# Side-chain swaps in a nanobody against an aldolase

The target was 2,4-dihydroxyhept-2-ene-1,7-dioic acid aldolase from Pseudomonadota.

Target sequence: MPASRAVVPTAHASRYLQQLCKHWGHKFEVSFDPAQGRVKLPFGPVDLLADDVALTVTCTIEGDGDLARMQQVVADHLNRFAHREGELAFAWQPLA

Starting nanobody, numbered sequentially along the chain: QVQLQESGGGLVQTGGSLRLSCKASGRTFNTLIYAWSRQAPGKQREFVASILVASGNTYYSGSVKGRFTVSRDNAKETVYLQMNDLKPEDSAVYYCAALVRYLEGGRERVRSYWGRGTQVTVSS

Structure prediction before any mutation:
């Protein structure tokens, strides 16, 4: 299954994780706490890990979805929460 | 575990420059990011700059972009922060951090390690 990871530098990782999970909890299966989260999107799961220096985001395709499109959807949603610090930097790297 | 030691802080006048160094040692091979953060008295710690180990890509907060440059010497396991055109609002304790990937029970996890910080004071 295609997967990729971005390690997104921010001091606000837990806040963004929780905002994203609460936002998508209205439409999708979501479980989370302040340090970790999982959202089951139609593409496949998004896994989030939060600590003091970064938000780590892992996108995994299940089925026939487009990994690049999944990455874009996730990054766009997270950037909507990052208004105080400007646009978050996503450098997606494939997982082996 | 990873140990981080910052150096290069000090007193400088507005418009001046400083170069901070962060020496990383220990089990550094799974490090994903080195980052600089800073904290002024009475304020929350804020992100300054980072460098991704795999790609070398760099990222900056808006308040320092164009004035600060982060770089890394792979052979020395040292990360630098070149700070130019310094302003009084840049005064803070600057911390180096490393985000390290590890496996716990077969699951991928991350943990941050922090240095003790170095004081930068910019006088007017």

All the structures and binding outcomes here were predicted by computation rather than measured.

## Trial 1: Ser50Lys

The binder with Ser50Lys was predicted to fall far short of the starting design, our first baseline. Ser50, in the binder's CDR2, had rested against Pro9 on a target strand. With lysine there, the nanobody could not be placed with confidence. A long, charged side chain was probably hard to accommodate against proline's nonpolar ring.

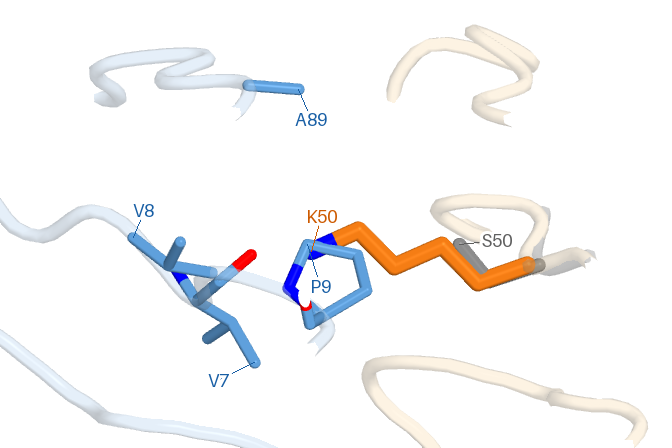
Ser50Lys laid onto the earlier pose, with the old side chain gray, the new one orange, and target Val7, Val8, Pro9 and Ala89 blue. Throughout, dashed lines are the polar contacts of just the one model drawn; the text goes by what most predictions agree on, which may be fewer bonds.

## Trial 2: Leu32Met

With Leu32Met swapped in, the binder ended up about level with the baseline in predicted affinity. At this CDR1 position, leucine and methionine both lay against target Val7, although binder Ser50 eased off target Pro9 in the variant. One flexible hydrophobic side chain apparently stood in for another, and leucine stayed.

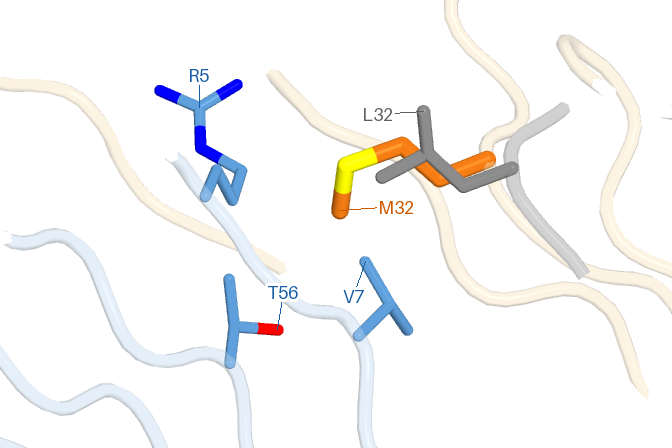
Leu32Met beside target Arg5, Val7 and Thr56.

## Trial 3: Ala54Tyr

Here's what Ala54Tyr did to this binder: it raised predicted affinity a great deal. Alanine, in CDR2, had only grazed Gln93 in a target loop, whereas tyrosine settled against it. The broad ring plausibly covered surface that a methyl group could hardly reach. Binder Ser50 lost its packing with target Pro9, as did binder Trp114 with target Asp52, but this design became the baseline all the same.

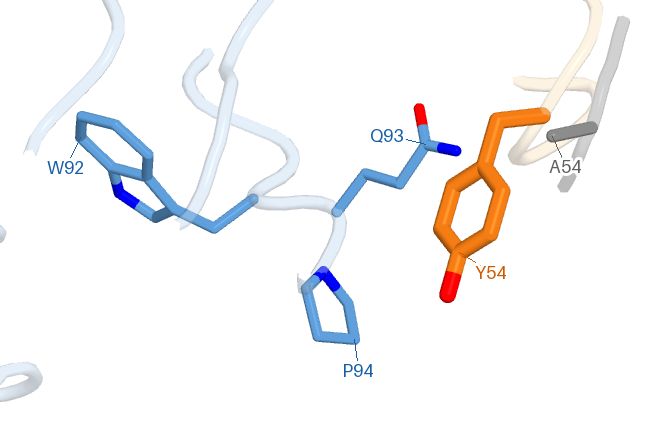
Ala54Tyr with target Trp92, Gln93 and Pro94.

## Trial 4: Val110Thr

The binder with Val110Thr was computed to underperform the baseline. Valine, in CDR3, had nestled against Leu49 on a target strand; threonine merely brushed target Leu49, Asp51 and Thr56. These two side chains have nearly the same shape, so the likely cost was putting a hydroxyl where a methyl had served a hydrophobic contact.

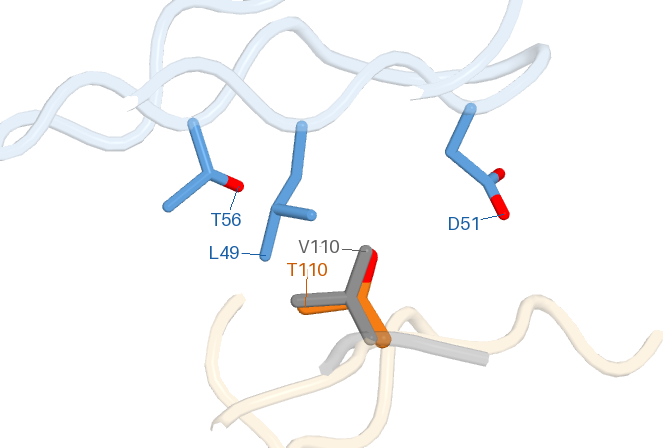
Val110Thr near target Leu49, Asp51 and Thr56.

## Trial 5: Arg111Ser

Swapping in Arg111Ser left a far weaker predicted binder, with no reliable placement on the target. Yet this CDR3 arginine had made only glancing contact with target Asp51, so the contacts didn't explain the size of the loss. Its positive charge may have helped at a distance, or it may have supported the loop's shape.

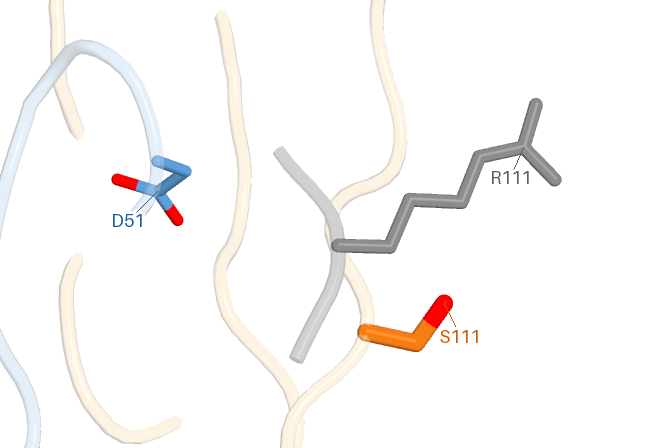
Arg111Ser and target Asp51.

## Trial 6: Ser112Thr

Here's what Ser112Thr did: it sharply lowered modelled affinity. In the baseline, this CDR3 serine was hydrogen-bonded to target Asp51, through both backbone and side-chain interactions. Threonine kept a hydroxyl, but the complex no longer had a trustworthy pose. Its extra methyl may have crowded the close approach those bonds required, so even a conservative swap can be costly.

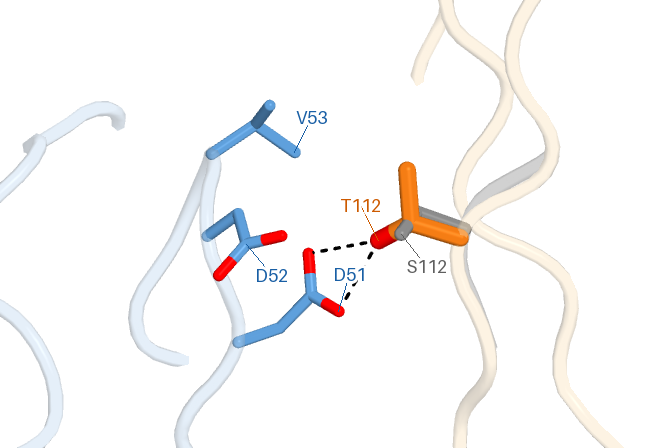
Ser112Thr alongside target Asp51, Asp52 and Val53.

## Trial 7: Ile33Leu

The binder with Ile33Leu was predicted to outbind the baseline by a wide margin. Isoleucine, in CDR1, had leaned on target Val7 and Pro9. Leucine kept Val7 and traded Pro9 for Val53, in a target loop. Moving the branch one carbon outward seemingly let it bridge two hydrophobic residues from different stretches of the target. Leu33 joined Tyr54 in the baseline.

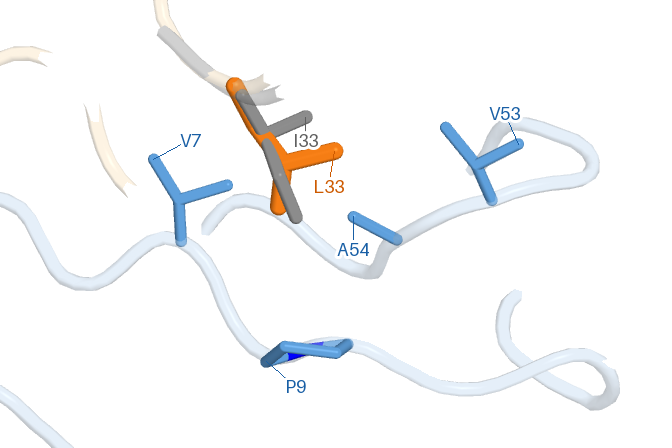
Ile33Leu among target Val7, Pro9, Val53 and Ala54.

## Trial 8: Asn57Thr

With Asn57Thr in place, the nanobody was expected to bind much like the baseline. The CDR2 asparagine had only skimmed target Ala91, and threonine found no lasting partner. Binder Ala35 also slipped away from target Val53. Position 57 seemed to contribute little with either residue, and the swap was not kept.

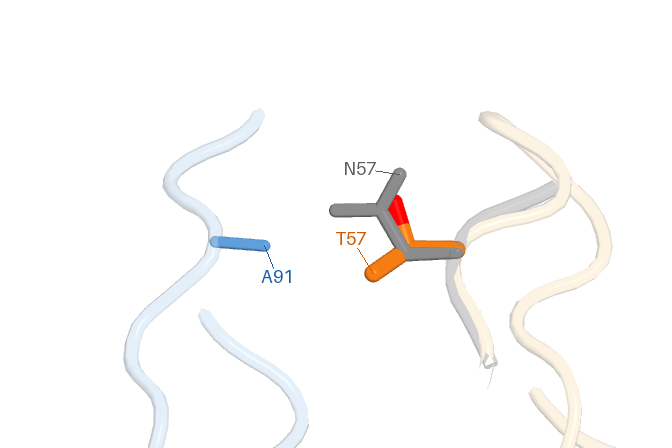
Asn57Thr with target Ala91.

## Trial 9: Ser50Asn

What Ser50Asn did was lower predicted affinity. Serine by now made only faint contact with target Pro9. Asparagine pressed against that proline, as did binder Leu52, but binder Phe47 lost its hold on it, and binder Ala35 came off target Val53. The larger, polar side chain may have won its own contact by disturbing the surrounding fit.

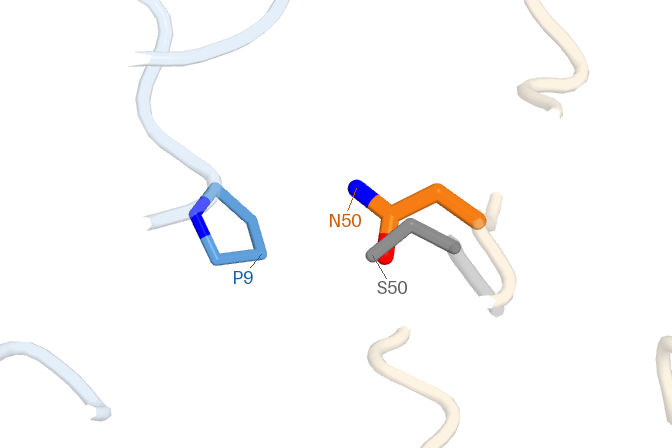
Ser50Asn beside target Pro9.

## Trial 10: Glu108Asp

The binder with Glu108Asp trailed far behind the baseline in predicted binding. Glutamate, in CDR3, had formed a salt bridge with Arg5 on a target strand. Aspartate scarcely reached target Arg5 and Leu49, and binder Arg107 now sat near the like charge of target Arg38. The negative charge was still there, but a side chain one carbon shorter apparently could not deliver it to its partner.

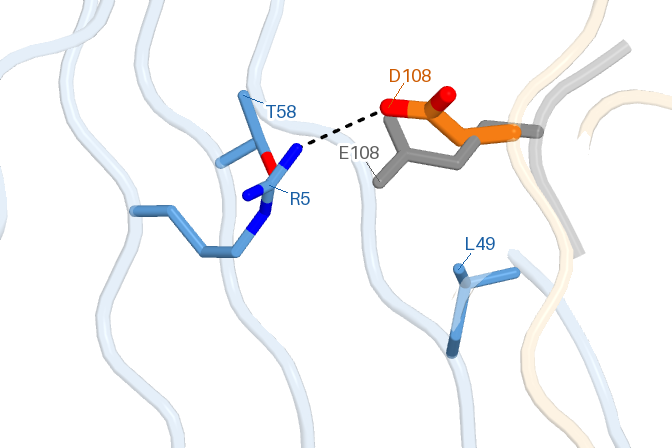
Glu108Asp with target Arg5, Leu49 and Thr58.

## Trial 11: Ala35Met

Swapping in Ala35Met left computed binding about where it had been. Both residues, in CDR1, sat against target Val53. With methionine, binder Leu33 gained packing with target Pro9 and binder Ser112 with target Val53, while binder Phe47 parted from Pro9. There seemed to be room for the bulk but no net benefit, so alanine remained.

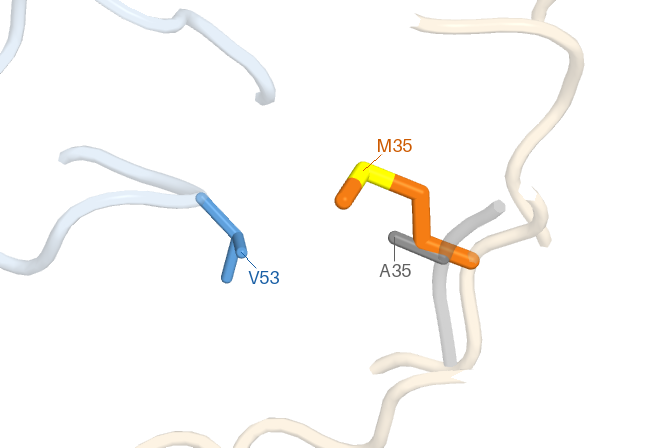
Ala35Met next to target Val53.

## Trial 12: Ser112Tyr

Here's what Ser112Tyr did to this binder: it cut predicted affinity severely. Where serine had been hydrogen-bonded to target Asp51, tyrosine gave no dependable arrangement of the complex. Its hydroxyl sits at the far end of a large ring, which probably could not fit there. As with threonine, having a hydroxyl was not enough.

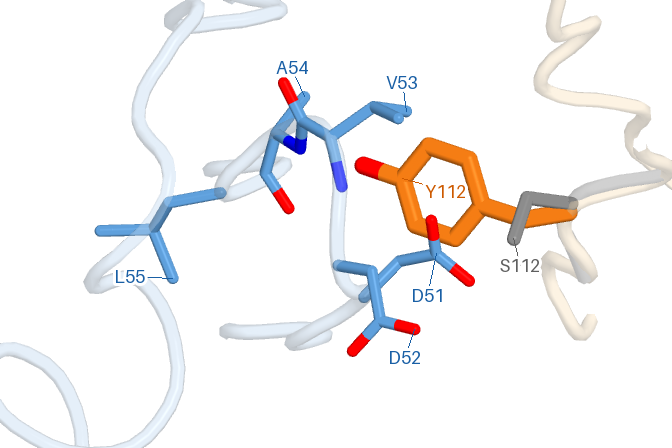
Ser112Tyr laid onto the earlier pose, with target Asp51, Asp52, Val53, Ala54 and Leu55.

## Trial 13: Arg111His

The binder with Arg111His was modelled as weaker than the baseline. Histidine, like arginine, touched target Asp51 only lightly, so again the contacts offered little explanation. Histidine is shorter and mostly neutral, and taken with the serine result, this suggested a role for arginine's charge or length.

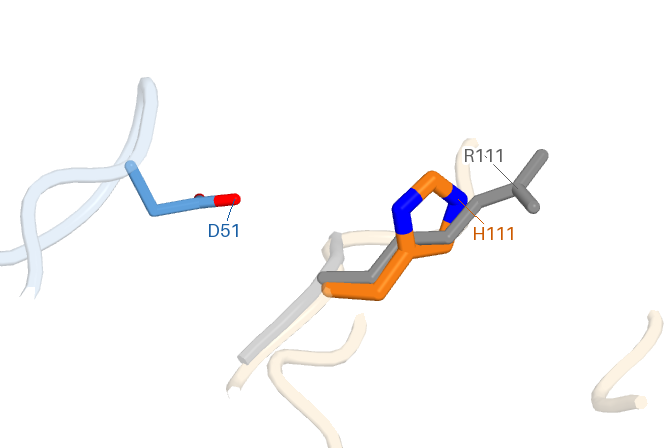
Arg111His near target Asp51.

## Trial 14: Tyr54Leu

With Tyr54Leu swapped in, the design ended up a weaker predicted binder. In this baseline, tyrosine lay across target Gln93 and Pro94, while leucine held no consistent contact with the target. Since alanine had also done worse than tyrosine, the ring's reach and flat face probably mattered more than hydrophobicity alone.

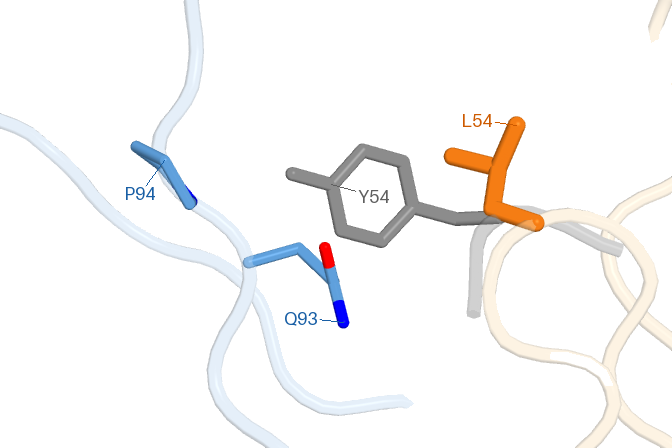
Tyr54Leu with target Gln93 and Pro94.

## Trial 15: Leu32Tyr

Here's what Leu32Tyr did: it brought computed affinity down steeply. Tyrosine kept leucine's contact with target Val7 and added both packing and a hydrogen bond with target Arg5. Those gains did not account for the loss. Perhaps the rigid ring fitted poorly where the more pliable leucine and methionine had been comfortable.

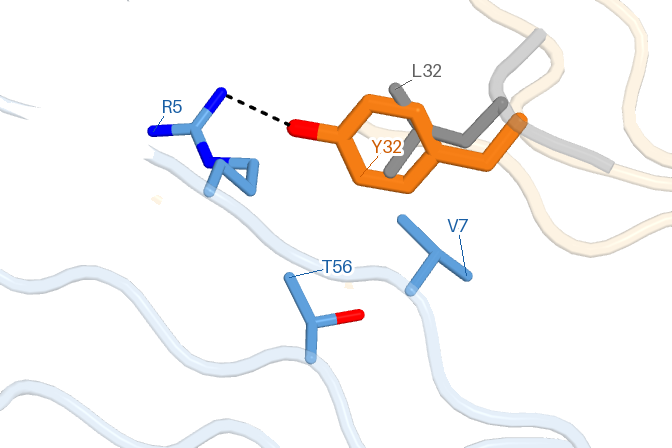
Leu32Tyr among target Arg5, Val7 and Thr56.

## Trial 16: Ser50Leu

The binder with Ser50Leu was predicted to underperform the baseline badly. Leucine made fuller contact with target Pro9 than serine had, but binder Ala35 lost its packing against target Val53, just as with asparagine. Charged, polar and hydrophobic replacements had now all lost to serine, which pointed to size as the shared problem.

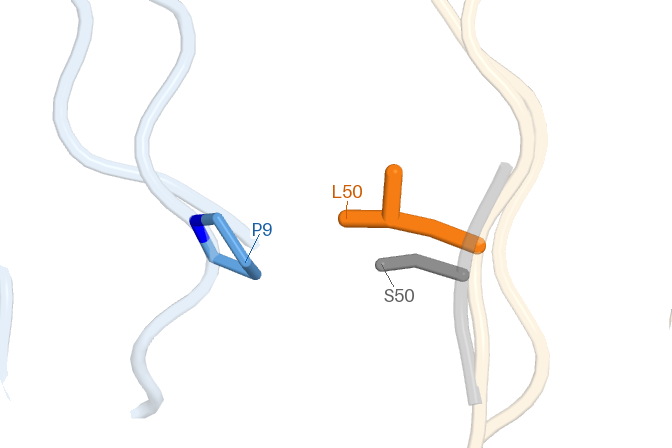
Ser50Leu next to target Pro9.

## Trial 17: Arg101Leu

Swapping in Arg101Leu produced a stronger predicted binder. The CDR3 arginine had held its positive charge close to target Arg5, the salt-bridge partner of binder Glu108. Leucine only brushed target Arg5 and Leu49, and binder Phe47 lost its packing with target Pro9. The gain therefore most likely came from relieving repulsion. Leu101 was carried into the baseline alongside Leu33 and Tyr54.

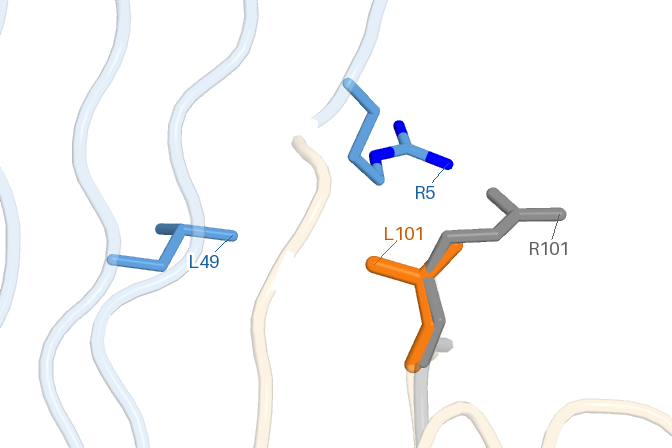
Arg101Leu with target Arg5 and Leu49.

## Trial 18: Leu32Tyr

Here's what Leu32Tyr did on the updated baseline: it again lowered predicted affinity by a large margin. Leucine had rested on target Val7, and this time the tyrosine variant could not be confidently positioned at all. Removing binder Arg101 had not rescued the swap, consistent with the ring itself being a poor fit.

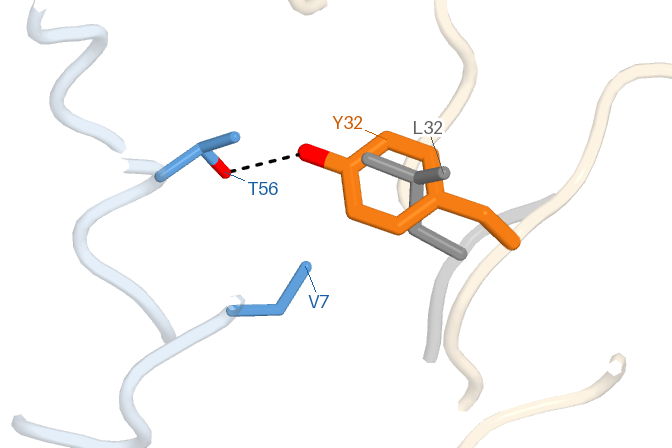
Leu32Tyr beside target Val7 and Thr56.

## Trial 19: Ser112Asp

The binder with Ser112Asp fell far below the baseline in modelled binding. Serine's hydrogen bonds to target Asp51 were gone, and the nanobody took a different pose. There, aspartate hydrogen-bonded to target His23 and His77, lay against Lys27, and formed salt bridges with Lys27 and Arg80. Repulsion from Asp51, along with the extra bulk, plausibly disfavored the original site, and the new contacts did not appear to compensate.

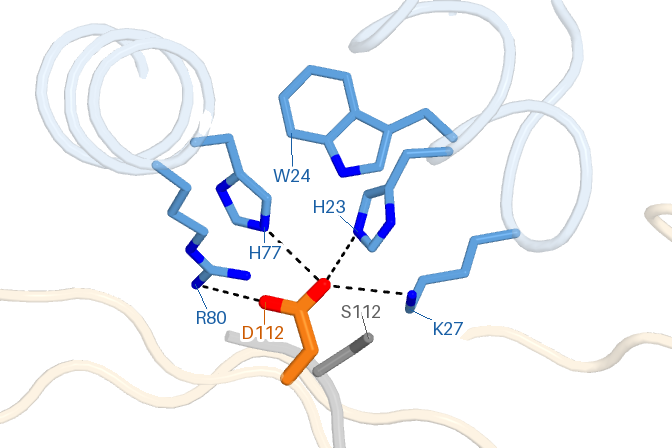
Ser112Asp with the old binder laid onto the new pose, showing target His23, Trp24, Lys27, His77 and Arg80.

## Ile33Leu + Ala54Tyr + Arg101Leu

The best design overall carried Ile33Leu + Ala54Tyr + Arg101Leu. It was predicted to bind far better than the starting nanobody, and its interface was modelled with confidence.

Final sequence: QVQLQESGGGLVQTGGSLRLSCKASGRTFNTLLYAWSRQAPGKQREFVASILVYSGNTYYSGSVKGRFTVSRDNAKETVYLQMNDLKPEDSAVYYCAALVLYLEGGRERVRSYWGRGTQVTVSS

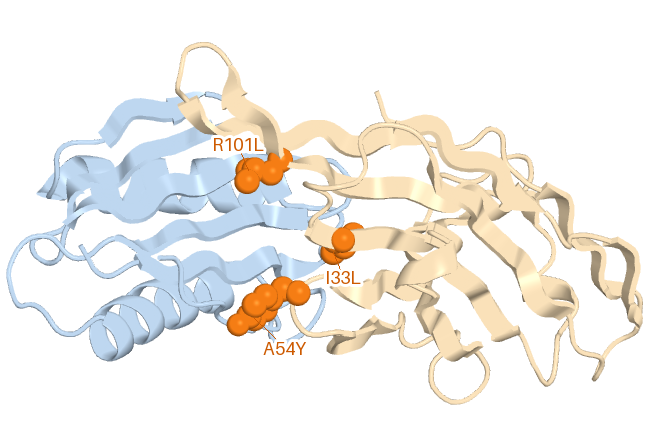
The whole final complex, with the target pale blue, the binder pale orange, and the side chains changed by Ile33Leu + Ala54Tyr + Arg101Leu as orange spheres.

So what did this target want? The predictions favored well-fitted hydrophobic cover for its Val7, Leu49 and Val53. On the binder, that meant leucine or methionine at 32 against Val7, leucine at 33 bridging Val7 and Val53, and valine at 110 against Leu49, with Ala35, Leu99 and Trp114 gathered around Val53. Aromatic rings extended the interface, with binder Tyr54 on target Gln93 and binder Tyr59 on target Pro9 and Ala89. Positions 59, 99 and 114 were never varied, so their preferences remained untested.

Among the binder's polar residues, the predictions favored glutamate at 108, long enough to reach target Arg5, with neutral leucine at 101 in place of a competing positive charge. Near target Asp51, they favored a small, hydrogen-bonding serine at 112 and, for less clear reasons, arginine at 111.

They argued against enlarging either Ser50 or Ser112, putting tyrosine at 32, giving up the ring at 54, shortening the acid at 108 or making 110 polar. Several swaps added contacts and still lowered predicted affinity, so a side chain's size, shape and charge appeared to matter more than how much of the target it touched.